The target was a PAS domain-containing protein from Kiloniella.

Target sequence: MYLIDQARDHWNQLRADDHLPAKEDLDPINIPRLLGNSCLIDVLDGGTDFRYRIIGSAIQDISRAGQSGKKISEIDSQRHPSKIYDLFHTSVEGYCPQYTTLDYIGEDTRVGDIHIGVFPFATKETPEDVKFLWSVVEVNMN

Starting minibinder: MTKTELELLGFVSLVLPNSEEVERMVASLVEPLPDNIETYEVTIEYKNGEKEINRFEVYVPDEELERRRRQ

Modelled complex:
Amino acid sequence: MYLIDQARDHWNQLRADDHLPAKEDLDPINIPRLLGNSCLIDVLDGGTDFRYRIIGSAIQDISRAGQSGKKISEIDSQRHPSKIYDLFHTSVEGYCPQYTTLDYIGEDTRVGDIHIGVFPFATKETPEDVKFLWSVVEVNMN
Amino acid sequence: MTKTELELLGFVSLVLPNSEEVERMVASLVEPLPDNIETYEVTIEYKNGEKEINRFEVYVPDEELERRRRQ
């Protein structure tokens, strides 16, 4: 079962009447391993920068050390222009989930693609503003 | 409970399936790290007796650190 598909279904269940879900609306669905593959991303500077606020340990295991707490503008491979910037920025501007696939470079074999889905959230105080992104990372080992 | 712990538990509740089955959830500081990072362990105890443990690295803004000093 794909983690990103499960996250998308959960995000869609949270929203009502075309509004973005609020952080306070979240009720969990039974989705194994989702917690360790999740991060919370703060939307900064009106959607032009982003910070990794909370990172699950499974993401830490497959990512470069030291991304926790950093803004993507401080990470050479992620600052504008980048696939990661486009992923986050497009989700904020479009008020909708966005997805991308990153190639695993260095071993061109059975270590498969890295799939990333991001899901936008508001707060109840400002329901028209995307304030957070829920990011889910899935490594396909085929 | 610190603001960081509240925000972490809120996030975990956000992404945790079956919250109605949770009996208790606790965030525990494992260690501070450089550059405003703290490692936490979140223990989730379910009504059926099962446990789930996950680790997170959490960014702690300077404002939160100052707030802790004023307590």

All structures, and every verdict on whether a mutation helped, hurt or preserved binding, came from computation rather than measurement.

## Step 1: V15Q+Y59H

V15Q+Y59H left predicted affinity about level, so the starting design remained the incumbent. In the binder's first helix, polar Q15 lost valine's packing on target L35 and W134. On its third strand, H59 kept the backbone hydrogen bond to target R53 but lost R51. The binder shifted, perhaps compensating through a salt bridge from its E21 to target R33 and packing of its V22 on target I29 and P32.

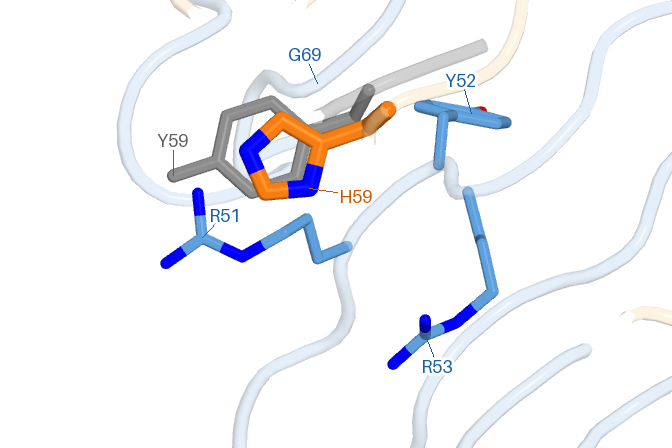
Y59H, with the old side chain gray, the new one orange, and target R51, Y52, R53 and G69 blue. The close-ups each come from a single predicted structure, whose polar contacts are dashed; some don't hold up in repeat predictions, and the text doesn't count them.

## Step 2: E7Q+Y59E

With E7Q+Y59E, predicted affinity fell sharply, and the binder could not be placed reliably. Helix residue E7 had formed a salt bridge with target R53, which neutral glutamine cannot do. Y59 had lain against target R51, R53 and G69. Either loss could have been responsible.

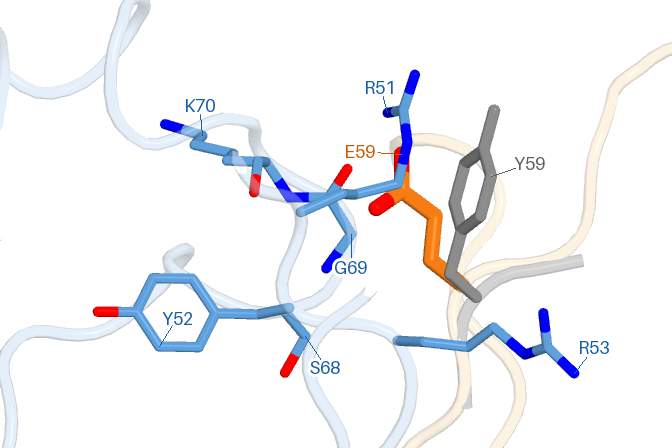
Y59E laid onto the earlier pose, near target R51, R53, S68 and G69.

## Step 3: F11R+Y59E

F11R+Y59E was expected to reduce affinity greatly, and its binding mode was uncertain. F11 had packed on target S38, C39, L40 and I54, a largely nonpolar patch ill suited to arginine. Y59E had now featured in two large drops, suggesting that a charge complementary to the target's arginines might not replace a ring.

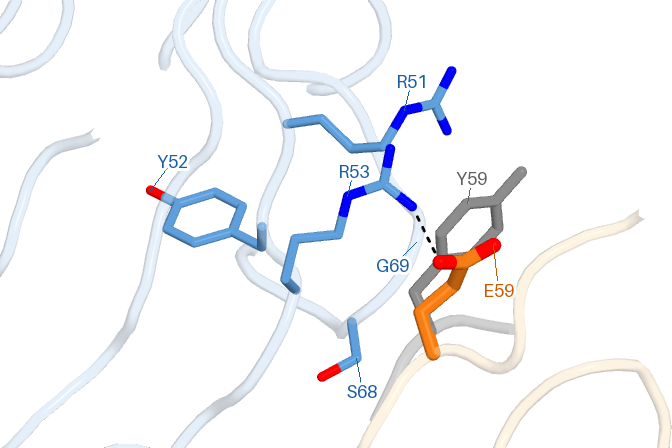
Y59E near target R51, R53, S68 and G69.

## Step 4: V15I+N54E

Predicted affinity rose with V15I+N54E, which became the incumbent. I15 kept valine's contacts with target L35 and W134 while offering more nonpolar surface. On the third strand, E54 retained asparagine's contact with target L35, reached G36 and hydrogen-bonded to S57. Either mutation, or both, could explain the gain.

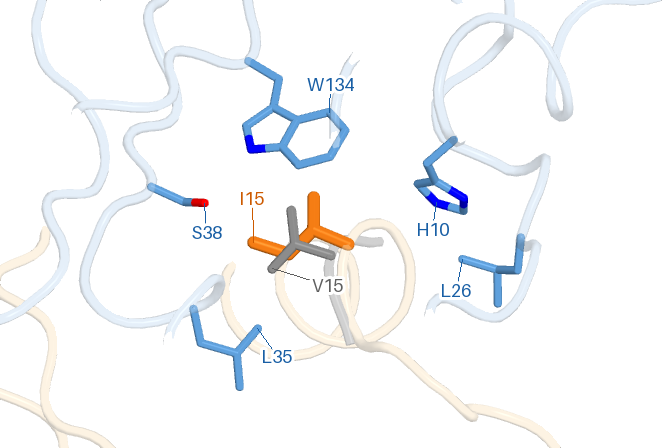
V15I among target H10, L26, L35, S38 and W134.

## Step 5: P17L+I37F

P17L+I37F brought a steep decrease in predicted affinity, leaving no trustworthy pose. P17, in the loop after the first helix, had rested on target I29, N30 and I31, while I37 on the second strand had touched target S68. Losing proline's rigidity or crowding that contact might have been costly.

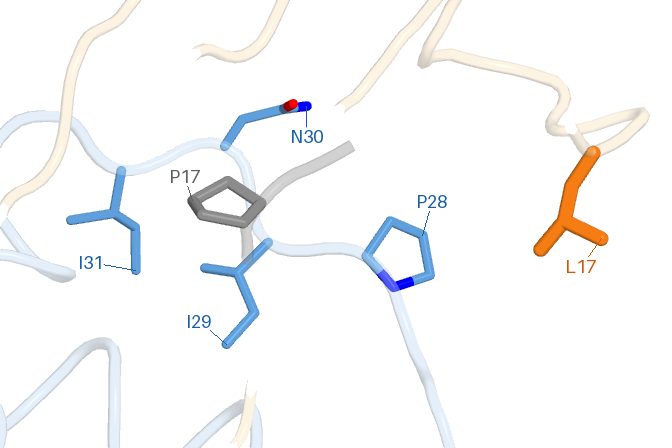
P17L laid onto the earlier pose, beside target P28, I29, N30 and I31.

## Step 6: L8N+L14A

Predicted affinity fell a long way with L8N+L14A. L8 had packed on target I54. L14 had packed on target K23, L26, F121 and F132, with a backbone hydrogen bond to H10. Neither replacement held a steady contact, plausibly because the helix had lost hydrophobic bulk. The binder moved, breaking its E7 salt bridge.

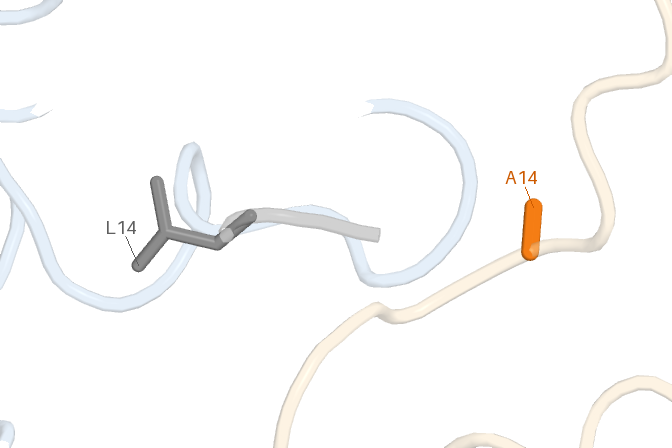
L14A, with the old binder laid onto the new pose and no target residue close enough to draw.

## Step 7: I37P+Y59W

For I37P+Y59W, predicted affinity decreased greatly. P37 still touched target S68. W59 kept the backbone bond to target R53 but packed on S68 instead of R53. The pose shifted, pulling binder L8 off target I54 and binder F11 off C39 and L40. Proline lacks a backbone NH and may have distorted its strand.

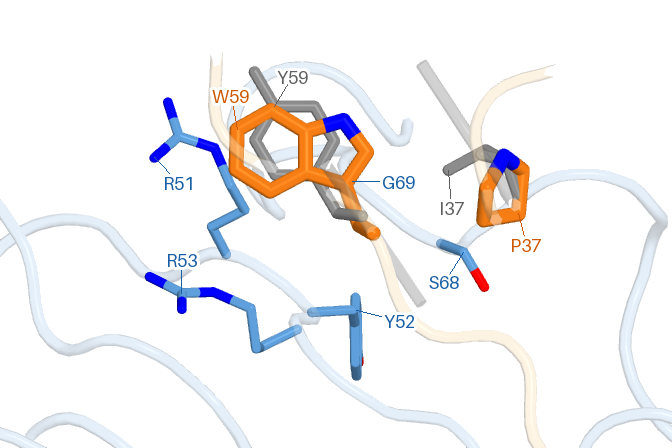
Y59W and I37P with target R51, R53, S68 and G69.

## Step 8: L14F+P17L

L14F+P17L was expected to reduce affinity. Neither new side chain kept steady hold of the target, and the displaced binder lost its E7 salt bridge. Phenylalanine may have fitted leucine's site poorly, although P17L had also accompanied an earlier drop.

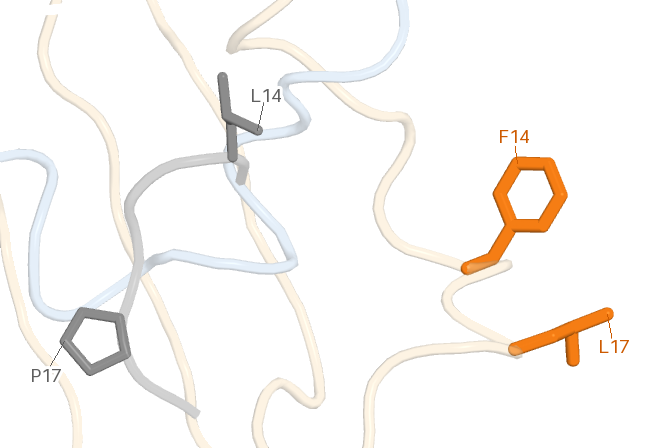
L14F and P17L, with the old binder laid onto the new pose and no target residue in drawing range.

## Step 9: P17V+E54T

Predicted affinity decreased with P17V+E54T. V17 lost proline's contacts with the target's I29–I31 loop. The shorter T54 still hydrogen-bonded to target S57 but no longer packed on L35 or G36, and the pose moved. Every proline replacement had accompanied a decline, hinting that its ring shaped the binder's loop.

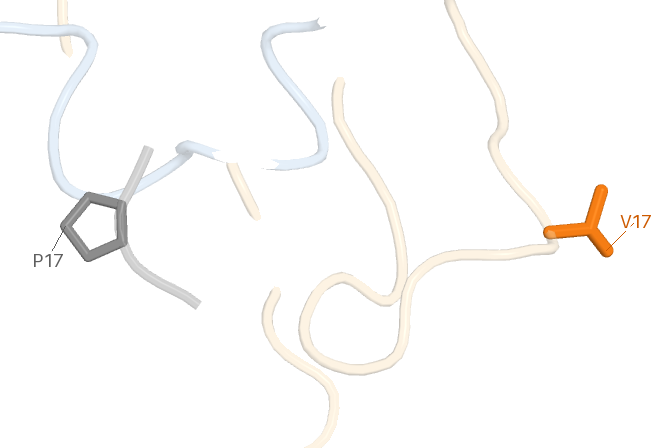
P17V, with the old binder laid onto the new pose and no target residue near enough to show.

## Step 10: L14Y+F56S

L14Y+F56S produced little change in predicted affinity, and the incumbent stayed. Y14 made no lasting contact. Third-strand F56 had packed on target L35, I54 and G56, whereas serine only grazed the surface. The binder shifted, gaining the E21 and V22 contacts of step 1. Those also appeared in poorer variants, so the contacts did not explain the tie.

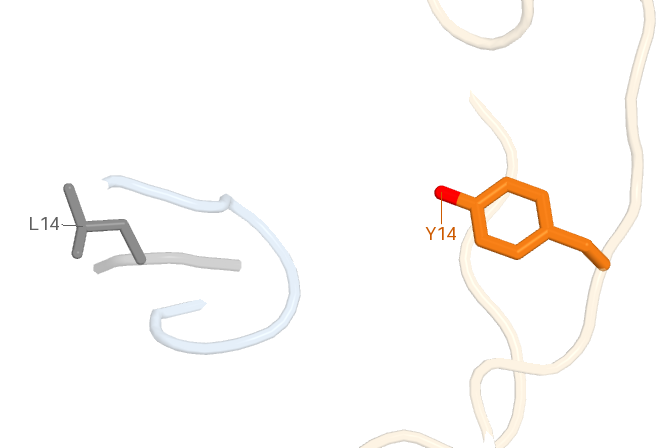
L14Y, with the old binder laid onto the new pose and no target residue close enough to draw.

## Step 11: I15V+E54Y

With I15V+E54Y, predicted affinity fell. The restored V15 still touched target L35 and W134. Y54 kept L35 but lost G36, and traded the hydrogen bond to target S57 for one to the P32 backbone. Binder L16 also left target L35. The result supported step 4's pair without separating its members.

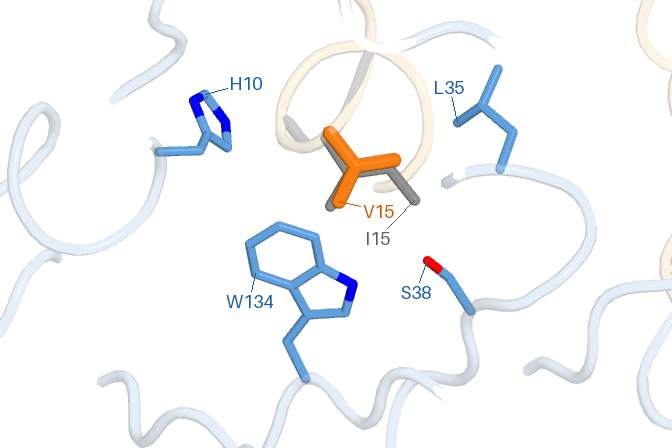
I15V beside target H10, L35, S38 and W134.

## Step 12: L8F+L16M

L8F+L16M was expected to reduce affinity severely. F8 merely brushed target I54, where leucine had packed, and loop residue M16 lost target L35. As the pose changed, binder F11 left target C39, L40 and I54. Both replacements were hydrophobic, so shape probably mattered too.

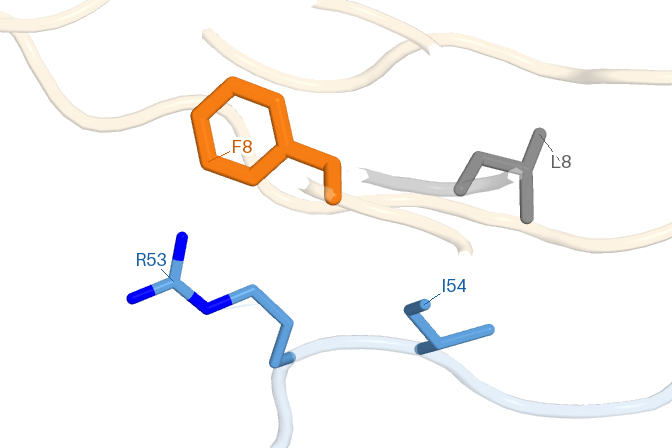
L8F next to target R53 and I54.

## Step 13: F11L+I44L

Predicted affinity decreased sharply with F11L+I44L. L11 kept target L40 and I54 but lost the ring's contacts with C39 and W134. Second-strand I44 had only skimmed target L35, so underfilling at position 11 seemed the likelier cause.

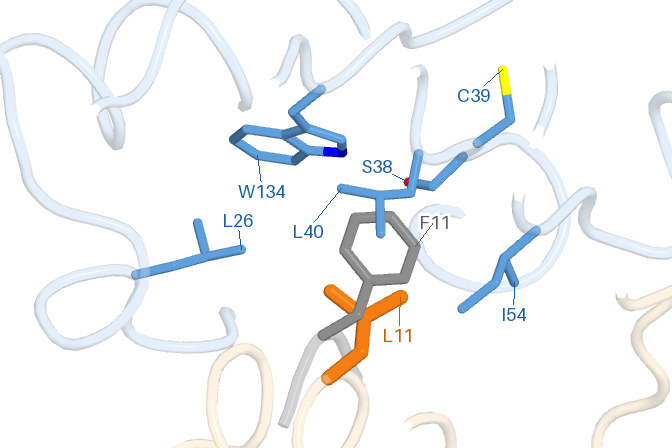
F11L among target S38, C39, L40, I54 and W134.

## Step 14: K3Q+Y59W

K3Q+Y59W increased predicted affinity and took over as the incumbent. Helix position 3 had no steady target contact before or after. Like tyrosine, W59 packed on target R51, R53 and G69 and kept the backbone bond to R53. Its broader ring may have suited the arginines, though K3Q could have contributed. In hindsight, I37P was the likelier problem in step 7.

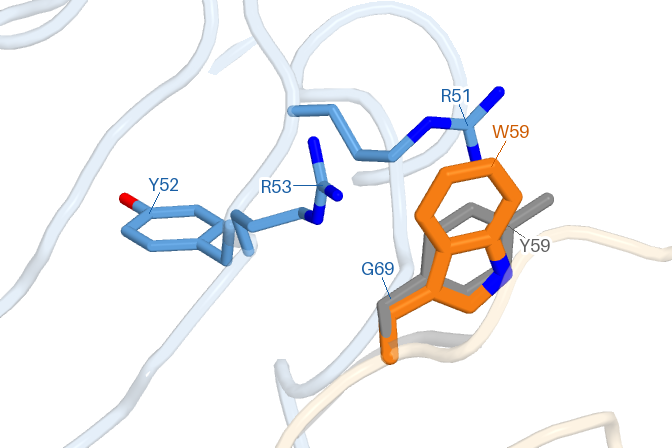
Y59W with target R51, Y52, R53 and G69.

## Step 15: S13N+L14V

A large fall in predicted affinity followed S13N+L14V. Helix residue S13 had touched target L26, but neither N13 nor V14 kept a steady contact. The binder shifted, losing its E7 salt bridge and part of its F11 packing. Both replacements are relatively poor helix formers, which may have contributed.

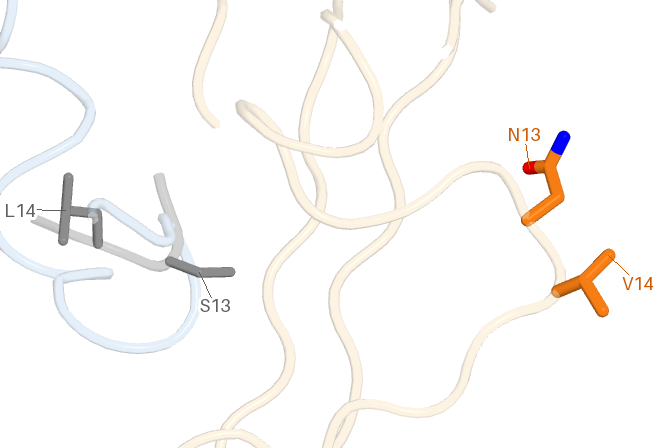
L14V and S13N, with the old binder laid onto the new pose and no target residue in drawing range.

## Step 16: F11L+S19A

With F11L+S19A, predicted affinity fell steeply. L11 again lost target C39 and W134, while loop position 19 was marginal before and after, lightly touching target P28. A new backbone hydrogen bond between binder W59 and target R53 did not compensate. The repeat strengthened the case for phenylalanine.

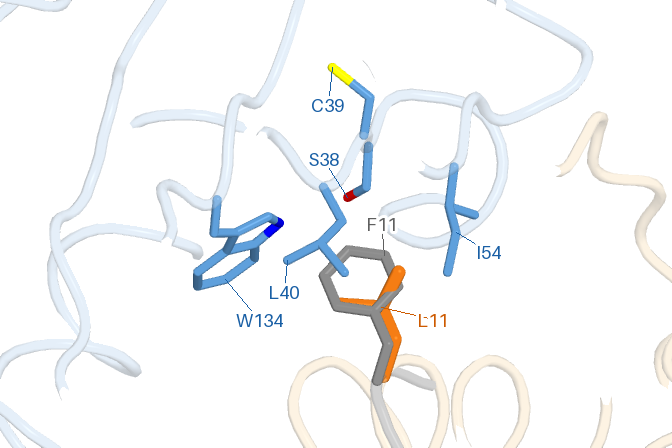
F11L among target S38, C39, L40, I54 and W134.

## Step 17: N48S+E52V

Predicted affinity rose with N48S+E52V, and the pair was kept. Loop position 48 had no steady target contact, and third-strand position 52 only grazed target L35 with either residue. The contacts did not explain the gain, though valine's preference for strands may have helped.

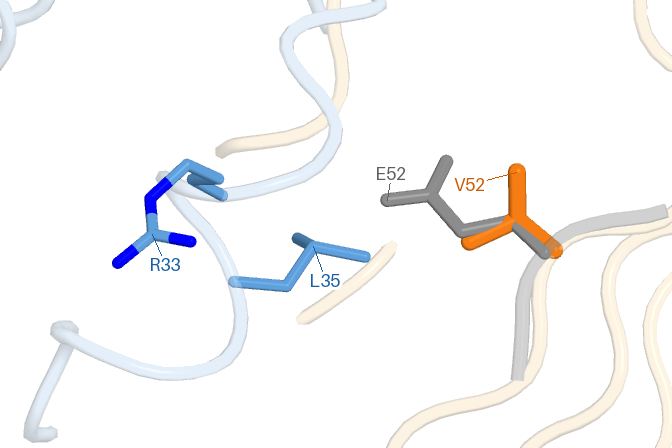
E52V near target R33 and L35.

## What the predictions favored

The best design carried K3Q+V15I+N48S+E52V+N54E+Y59W. Its interface was confidently modelled, and its predicted affinity was far above the start's.

Final sequence: MTQTELELLGFVSLILPNSEEVERMVASLVEPLPDNIETYEVTIEYKSGEKVIERFEVWVPDEELERRRRQ

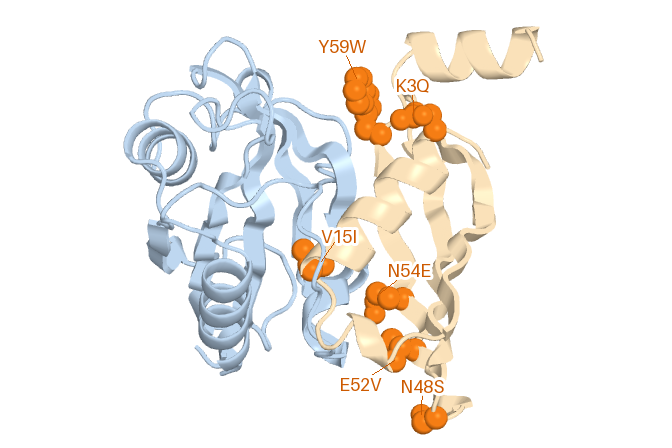
The final complex, with the target pale blue, the binder pale orange and side chains differing from the start as orange spheres.

Along the binder's helix, the predictions favored closely fitting hydrophobic side chains: L8 on target I54, F11 on C39, L40, I54 and W134, L14 on F121 and F132, and I15 on L35 and W134. Acidic E7 paired with target R53, and the following loop placed L16 on target L35 and P17 on the P28–I31 stretch.

The binder's third strand formed backbone hydrogen bonds with target R53, I55 and S57. Here the predictions favored glutamate at 54, reaching target S57, and a large aromatic at 59, against target R51 and R53. F56 packed well, though one variant tolerated its loss.

Because mutations came in pairs, individual preferences remained inferences. The predictions argued against shrinking or charging F11, replacing L8 or P17, small residues at 14, glutamate at 59 and proline at 37. Every retained change left the helix seated on the target's hydrophobic patch.